Client: A phenylalanine in one of the target's loops sits among side chains from two helices and a loop of my 64-residue minibinder. The target is a thiamine-binding protein domain-containing protein from Bacteroidota.

Target sequence: MDKTVNIALQILPSSHSVHPYALVDKAIEVIAASGLRYKVTPFETVMEGSYDKIMEVIKQAQEACYEAGAESLMTYVKIQTSRENVSIEDKMEKYE

Starting binder: SAEAFIERIARRLEEIEKEYPDNPFIQSFVAILNRWLEKAKKDPSLLEYLSEEEVEERVRQRAQ

A model of the two together, with the target as the first chain:
Amino acid sequence: MDKTVNIALQILPSSHSVHPYALVDKAIEVIAASGLRYKVTPFETVMEGSYDKIMEVIKQAQEACYEAGAESLMTYVKIQTSRENVSIEDKMEKYE
Amino acid sequence: SAEAFIERIARRLEEIEKEYPDNPFIQSFVAILNRWLEKAKKDPSLLEYLSEEEVEERVRQRAQ
């Protein structure tokens, strides 16, 4: 059964040829094209959706970074699930 | 003030950059956040969710 979960993603790319922020922009483009609800914060991009959809989008974002010139990535993922749906509003409460 | 907060974060990021010269992921973290700060100079709403405490926590995690 598909539940709405909340997943925060931070990709830190390494490249000798492309600035890190240009690579992160490629990842955000993939997320934006996915149709997921998302919010970009200074430290992470928070996504709301089904677990499987979000994980596929994360894989696509990583692939996009490599295609754009990343040589390695450190990817941090924070996953919040519950028996009930978890909204972006619930996730953002920790920033108050 | 927003300008003073931005400057304080920027100075700390300079220190972090020098503390971890051989860590490419910390260098990327610094570069990405400096770009966010440049945007925040023109749009202070981008300072929402940014805190010195979170910067320090994230650096600690990435240094491992």
């Amino acid at each position: 059964m598909d539940k709405t979960v909340n997943i925060a993603l931070q990709i830190l790319p390494s490249s000798h040829s492309v600035h890190p922020y240009a690579l992160v922009d490629k990842a955000i483009e993939v997320i934006a094209a996915s149709g997921l609800r998302y919010k970009v914060t200074p430290f992470e991009t928070v996504m709301e959706g089904s677990y499987d959809k979000i994980m596929e989008v994360i894989k696509q974002a990583q692939e996009a970074c490599y295609e754009a010139g990343a040589e390695s990535l450190m990817t941090y993922v924070k996953i919040q699930t519950s028996r009930e749906n978890v909204s972006i509003e619930d996730k953002m409460e920790k920033y108050e | 003030s927003a300008e003073a907060f931005i400057e304080r974060i920027a100075r700390r990021l300079e220190e972090i950059e020098k503390e971890y010269p051989d860590n490419p992921f910390i260098q990327s973290f610094v570069a990405i956040l400096n770009r966010w700060l440049e945007k925040a100079k023109k749009d202070p709403s981008l300072l929402e969710y940014l805190s010195e405490e979170e910067v320090e926590e994230r650096v600690r995690q990435r240094a491992q």

Consultant: That is target Phe43. The binder's second helix also covers target Leu12, Tyr21 and Met74, while its third reaches target Gln10, Glu44 and Tyr76. All structures and binding effects here are computed predictions, with no experimental measurements behind them. Each candidate mutates the baseline, meaning the best binder so far, and is compared with it.

Client: What does p.Arg58Asp do?

Consultant: It is predicted to bind more weakly. In the third helix, Arg58 rests against target Phe43, hydrogen-bonds to its backbone and forms a salt bridge with target Glu44. The shorter aspartate only hydrogen-bonds to target Gln10, apparently a poor trade here, even though it removes a positive charge near target Lys78.

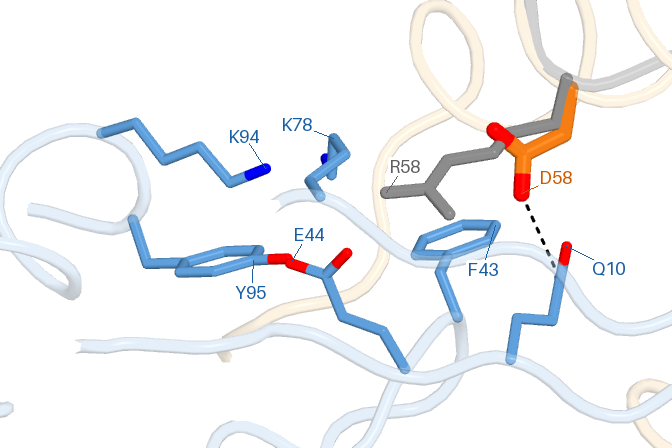
p.Arg58Asp near target Gln10, Phe43, Glu44 and Lys78, with the old side chain gray, the new one orange and target residues blue. Only one of the repeated predictions is pictured each time, with dashes for its possible hydrogen bonds; only those that persist from model to model count as bonds in the text.

Client: How about p.Ile32Leu + p.Glu54Arg?

Consultant: This pair is predicted to bind more tightly and becomes the baseline. Leu32, in the second helix, keeps isoleucine's contacts with target Pro20, Tyr21 and Val24. Arg54, in the third, still touches target Phe43 and now reaches target Tyr95, hydrogen-bonding to its backbone. That reach may help, but neither mutation is tested alone.

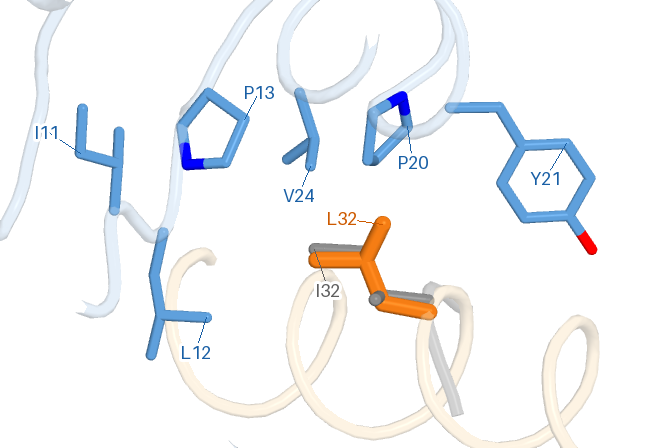
p.Ile32Leu beside target Pro20, Tyr21 and Val24.

Client: And p.Pro24Arg + p.Arg35Leu, both in the second helix?

Consultant: Weaker binding is predicted. Arg24 adds a hydrogen bond to target Ser14 and a salt bridge to target Glu71. Leu35 stays against target Tyr21 but loses arginine's salt bridge to target Asp25. Either mutation could be responsible, and the new polar contacts do not rescue the pair.

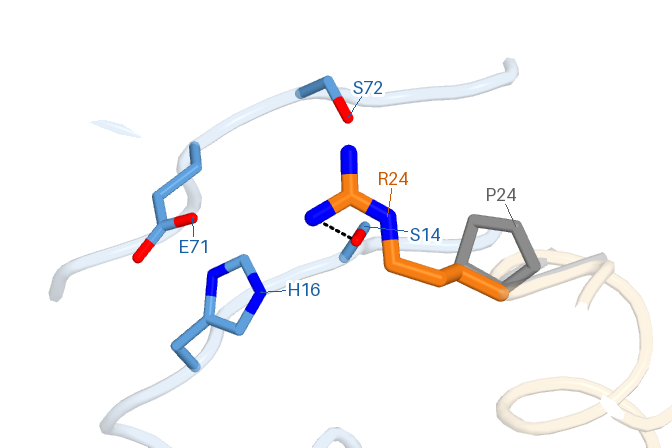
p.Pro24Arg with target Ser14, His16, Glu71 and Ser72.

Client: What happens with p.Phe25Arg + p.Leu33Thr + p.Arg62Lys?

Consultant: It is predicted to bind far more weakly, and its placement is too uncertain to describe new contacts. In the baseline, Phe25 nestles among target Leu12, Leu73 and Met74, Leu33 grazes target Pro42 and Phe43, and Arg62 hydrogen-bonds to target Gln10. Putting a charge into Phe25's largely nonpolar surroundings is a plausible cause.

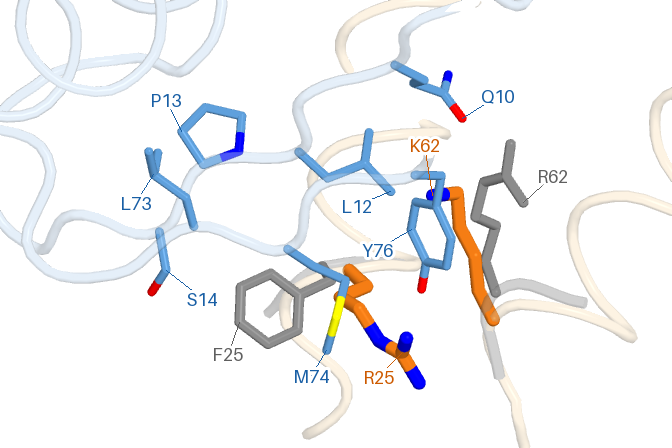
p.Phe25Arg + p.Arg62Lys overlaid on the baseline pose, near target Gln10, Leu12, Met74 and Tyr76.

Client: What about p.Phe25Gly alone?

Consultant: Predicted binding is far weaker, with no reliable bound arrangement. Glycine removes the ring that spans target Leu12 to Ser14 and Ser72 to Met74, and it may also loosen the second helix. This position appears to be an anchor.

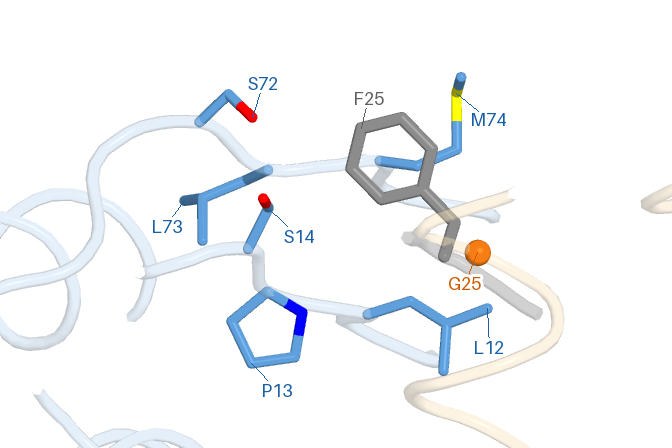
p.Phe25Gly among target Leu12, Ser72, Leu73 and Met74.

Client: How does p.Leu33Gln fare?

Consultant: The candidate is expected to bind more weakly. Leu33, in the second helix, only brushes target Pro42 and Phe43, whereas glutamine hydrogen-bonds to the former's backbone and lies against the latter. These contacts do not explain the loss, though stripping water from a polar amide may cost more than the bond returns.

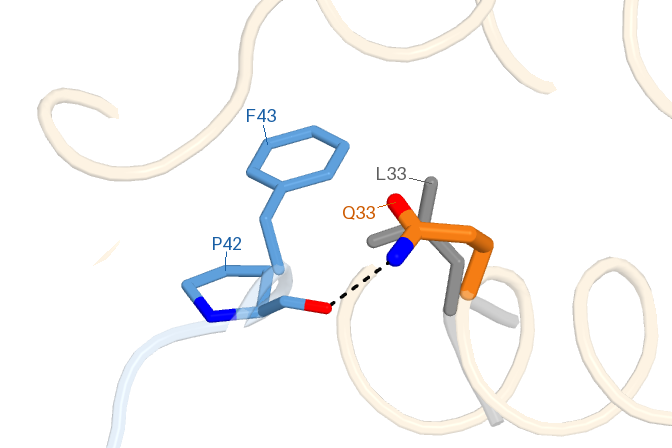
p.Leu33Gln beside target Pro42 and Phe43.

Client: And p.Arg35Tyr?

Consultant: Predicted binding is about the same, so the baseline stays. Tyrosine keeps the contact with target Tyr21 and gives up the salt bridge to target Asp25. That charge pair seems dispensable, at least when a ring takes arginine's place.

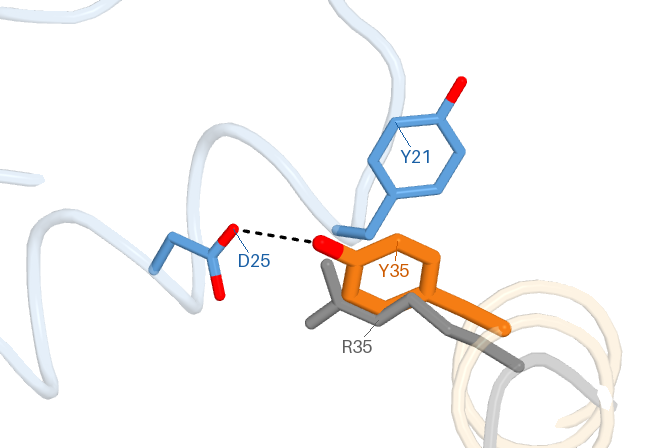
p.Arg35Tyr with target Tyr21 and Asp25.

Client: What comes of p.Ala31Tyr + p.Leu32Tyr?

Consultant: It is predicted to bind far more weakly, and no trustworthy complex emerges. Ala31's backbone hydrogen-bonds to target Tyr21 in the baseline, and Leu32 fits against target Pro20, Tyr21 and Val24. Adjacent bulky rings probably crowd this stretch of helix, though their effects cannot be separated.

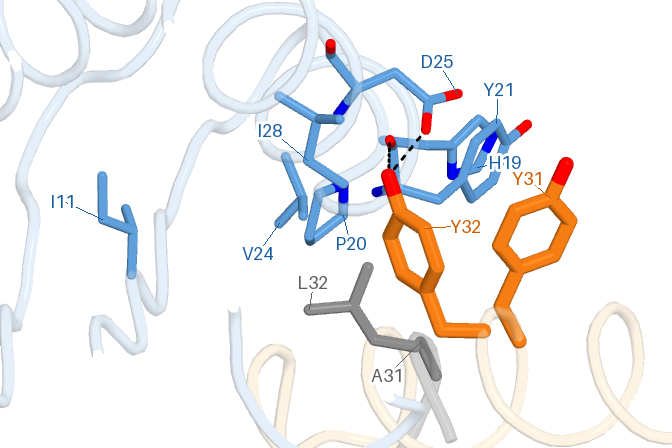
p.Ala31Tyr + p.Leu32Tyr near target Pro20, Tyr21, Val24 and Asp25.

Client: What about p.Phe25Met + p.Trp36Ala + p.Arg58Lys?

Consultant: Much weaker binding is predicted. Of the ring's partners, Met25 retains only target Met74. Ala36, in the second helix, keeps target Pro42 but loses tryptophan's reach to target Val40 and Thr41. Lys58 touches target Phe43 without the salt bridge to target Glu44. Each loss could contribute.

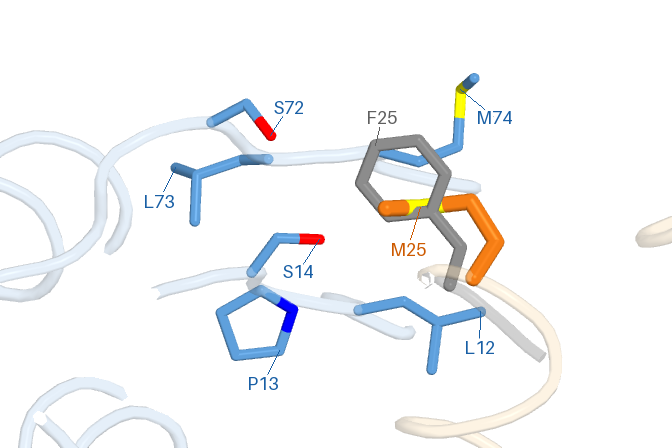
p.Phe25Met among target Leu12, Ser72, Leu73 and Met74.

Client: And p.Phe25Trp?

Consultant: Binding is predicted to be essentially unchanged, and the mutation is not kept. Tryptophan covers nearly the same patch as phenylalanine, including target Leu12, Leu73 and Met74, but misses target Pro13. The site seems to accept a larger ring without rewarding it.

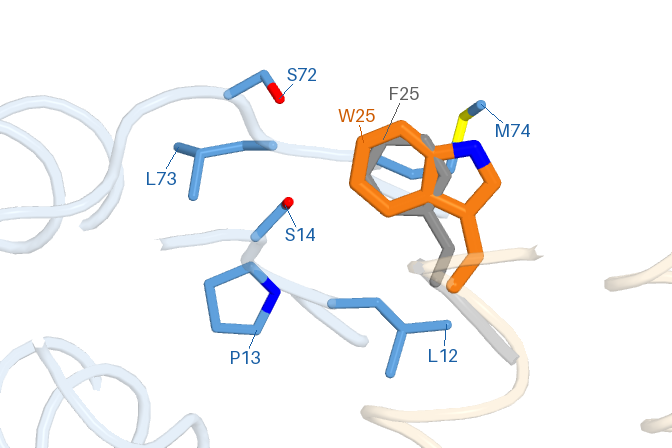
p.Phe25Trp with target Leu12, Pro13, Leu73 and Met74.

Client: How does p.Pro24Leu + p.Tyr49Leu + p.Arg58Phe compare?

Consultant: It is predicted to bind far more weakly. Leu24 still touches target Ser14. In the binder's loop, Leu49 keeps target Pro42, Met92 and Tyr95, exchanging Lys39 for Thr41. Phe58 leaves target Phe43 and Glu44 for Gln10 and Leu12. Losing the loop's ring or arginine's interactions may matter, but the cause is unresolved.

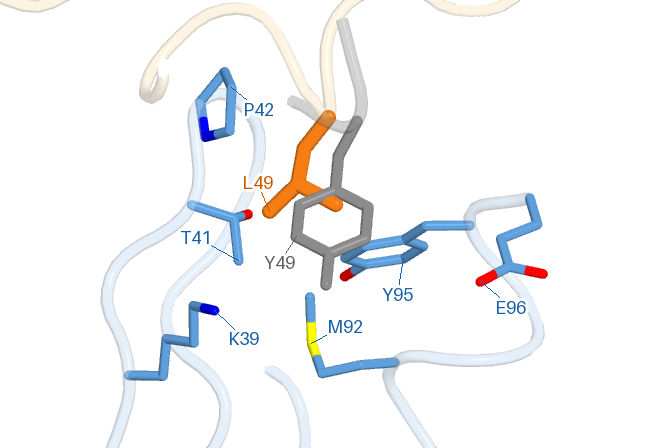
p.Tyr49Leu near target Lys39, Thr41, Pro42, Met92 and Tyr95.

Client: What of p.Phe25Arg + p.Glu48Asp + p.Tyr49Phe?

Consultant: The prediction is far weaker binding, without a dependable bound structure. In the loop, Asp48 preserves a negative charge that lies near target Glu96 in the baseline, and Phe49 drops only a hydroxyl. Arg25 is the likeliest culprit, since it replaces the apparent anchor with a charge, but it is not isolated.

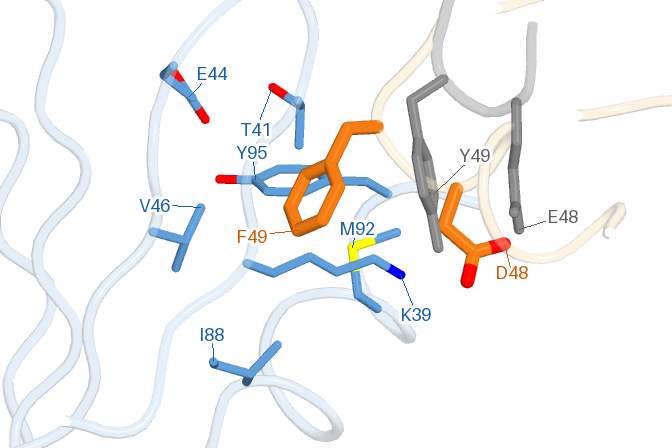
p.Glu48Asp + p.Tyr49Phe near target Lys39, Thr41, Met92 and Tyr95.

Client: And p.Leu50Tyr, in that same loop?

Consultant: It is predicted to bind more weakly. Leucine touches target Pro42 and Phe43, while tyrosine keeps only Pro42. Binder Tyr49 gains a hydrogen bond to target Lys39, but the new ring with its polar hydroxyl may fit this nonpolar spot poorly.

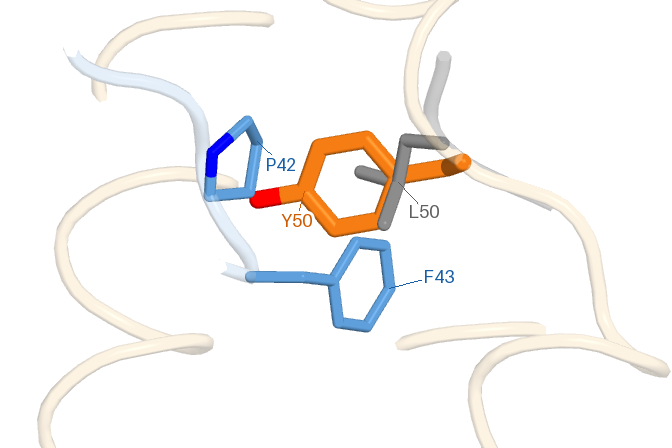
p.Leu50Tyr beside target Pro42 and Phe43.

Client: What does p.Arg62Ile do?

Consultant: Tighter binding is predicted, making this the baseline. Late in the third helix, isoleucine keeps the contacts with target Leu12 and Tyr76 and adds a backbone hydrogen bond to the latter. Arg62's bond to target Gln10 passes to binder Arg58, and binder Arg54 pairs with target Glu44. A compact nonpolar side chain plausibly suits this surface while its neighbors serve the polar groups.

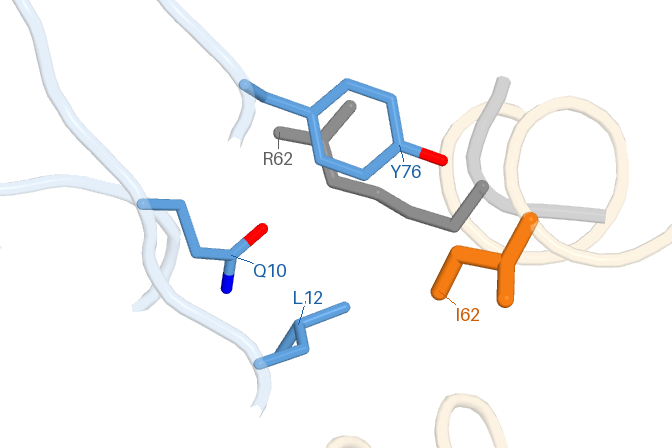
p.Arg62Ile with target Gln10, Leu12 and Tyr76.

Client: How about p.Phe25Tyr + p.Arg58Asp + p.Gln61Arg?

Consultant: This candidate is predicted to bind more tightly, and all three mutations enter the baseline. Tyr25 keeps a ring against target Leu12, Leu73 and Met74 and hydrogen-bonds to target Ser72. Asp58 retains the bond to target Gln10 but loses the one to target Phe43's backbone. Where Gln61 hardly reaches target Tyr76, Arg61 lies against it and also bonds to target Gln10.

Aspartate at 58 is unfavorable in the starting design, so context may matter: binder Arg54 now supplies the salt bridge to target Glu44. Alternatively, the other mutations may simply outweigh its cost.

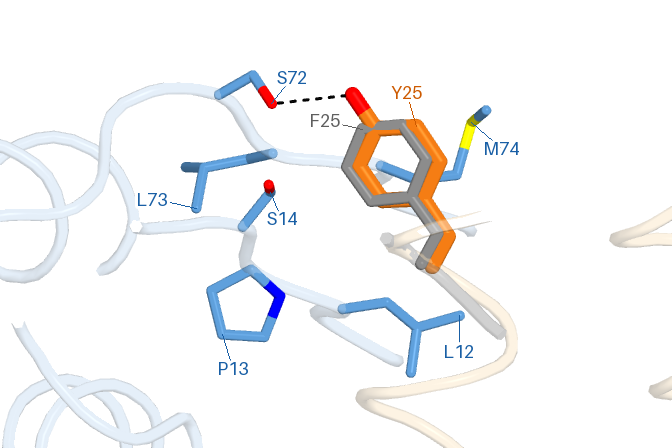
p.Phe25Tyr among target Leu12, Ser72, Leu73 and Met74.

Client: And p.Leu50Phe?

Consultant: Predicted binding holds level, so leucine stays. Both side chains touch target Pro42 and Phe43. This suggests that tyrosine's difficulty here comes from its hydroxyl, although the baselines differ.

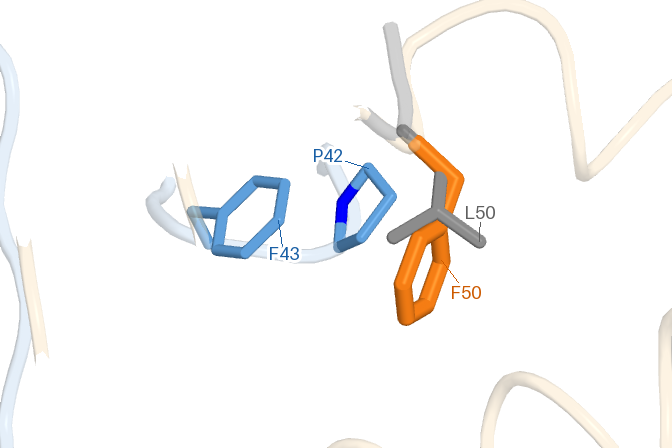
p.Leu50Phe beside target Pro42 and Phe43.

Client: What happens with p.Pro24Asp?

Consultant: It is expected to bind about as tightly and is not carried forward. Aspartate keeps proline's contact with target Ser14 and adds a hydrogen bond, which may merely replace one to water.

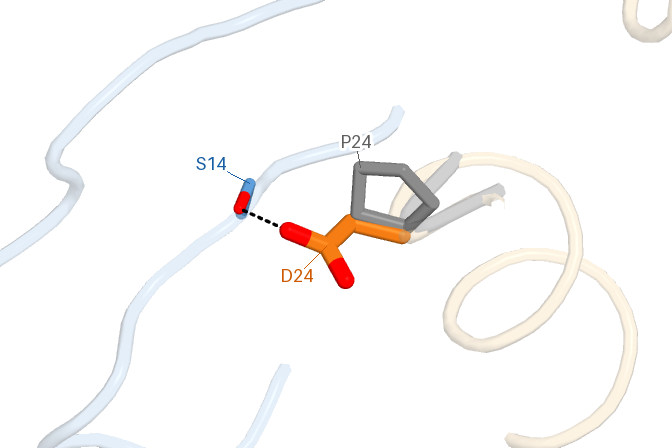
p.Pro24Asp next to target Ser14.

Client: What about p.Tyr25Phe + p.Leu33Met + p.Arg61Pro?

Consultant: It is predicted to bind far more weakly. Phe25 loses the hydrogen bond to target Ser72, Met33 keeps target Pro42 and Phe43, and Pro61 touches target Tyr76 without bonding to target Gln10. The binder's loop also loses contacts with target Phe43 and Tyr95. Phenylalanine serves in earlier baselines, so proline disturbing the third helix is a reasonable but unproven suspect.

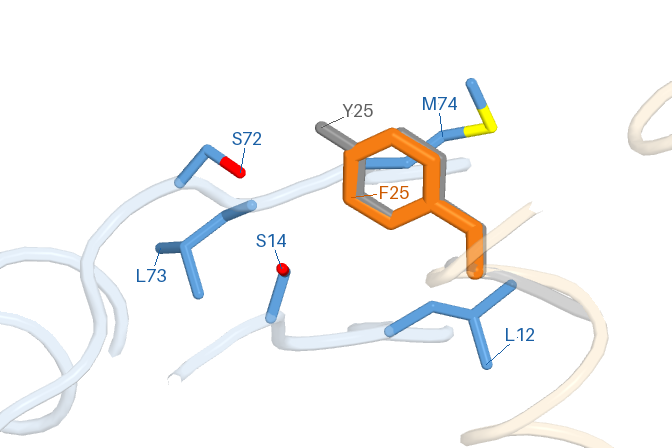
p.Tyr25Phe with target Leu12, Ser14, Ser72 and Met74.

Client: And p.Arg35Trp?

Consultant: No real change in binding is predicted, and the baseline stands. Like tyrosine, tryptophan leans on target Tyr21 and forgoes the salt bridge to target Asp25, again suggesting that a broad ring can substitute for arginine.

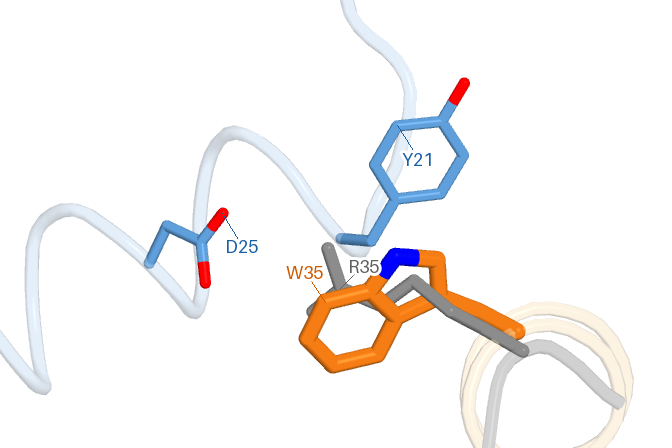
p.Arg35Trp beside target Tyr21 and Asp25.

Client: Which design is best overall?

Consultant: The one carrying p.Phe25Tyr + p.Ile32Leu + p.Glu54Arg + p.Arg58Asp + p.Gln61Arg + p.Arg62Ile. It is predicted to bind far more tightly than the start, with a confidently modelled interface.

Final binder: SAEAFIERIARRLEEIEKEYPDNPYIQSFVALLNRWLEKAKKDPSLLEYLSEERVEEDVRRIAQ

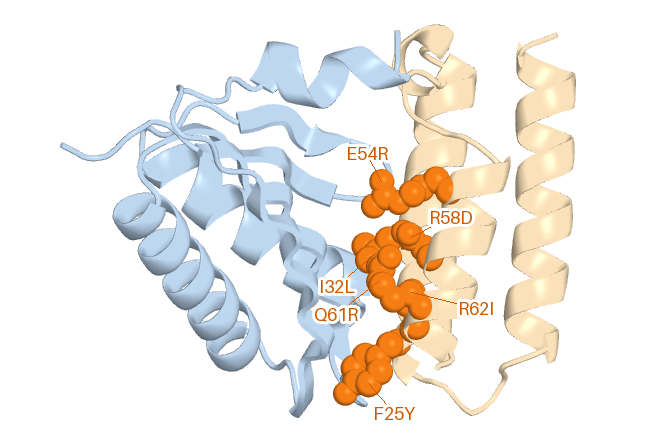
The whole final complex, with the target pale blue, the binder pale orange and side chains that differ from the start as orange spheres.

Client: So what does this target want from a binder?

Consultant: The predictions favor an aromatic ring at binder position 25, against target Leu12, Leu73 and Met74, with tyrosine also able to bond to target Ser72. The best design surrounds target Pro42 and Phe43 with nonpolar Phe29, Leu33, Trp36, Leu50 and Val55, sets Leu32 against target Pro20, Tyr21 and Val24, and lays Tyr49 against target Met92 and Tyr95. Binder positions 29 and 55 are never varied, so their roles rest on contacts alone.

In the third helix, the predictions favor isoleucine at 62 against target Leu12 and Tyr76. Nearby, Arg54 pairs with target Glu44, and Asp58 and Arg61 bond to target Gln10, though these gain support only in combinations. Position 24 tolerates aspartate, 35 tyrosine or tryptophan, and 50 phenylalanine.

The predictions argue against glycine at 25, glutamine at 33, tyrosine at 50, and aspartate at 58 as a lone change to the start. With less certainty, because the mutations come in groups, they also disfavor arginine or methionine at 25, bulky rings at 31 and 32 together, alanine at 36 and proline at 61.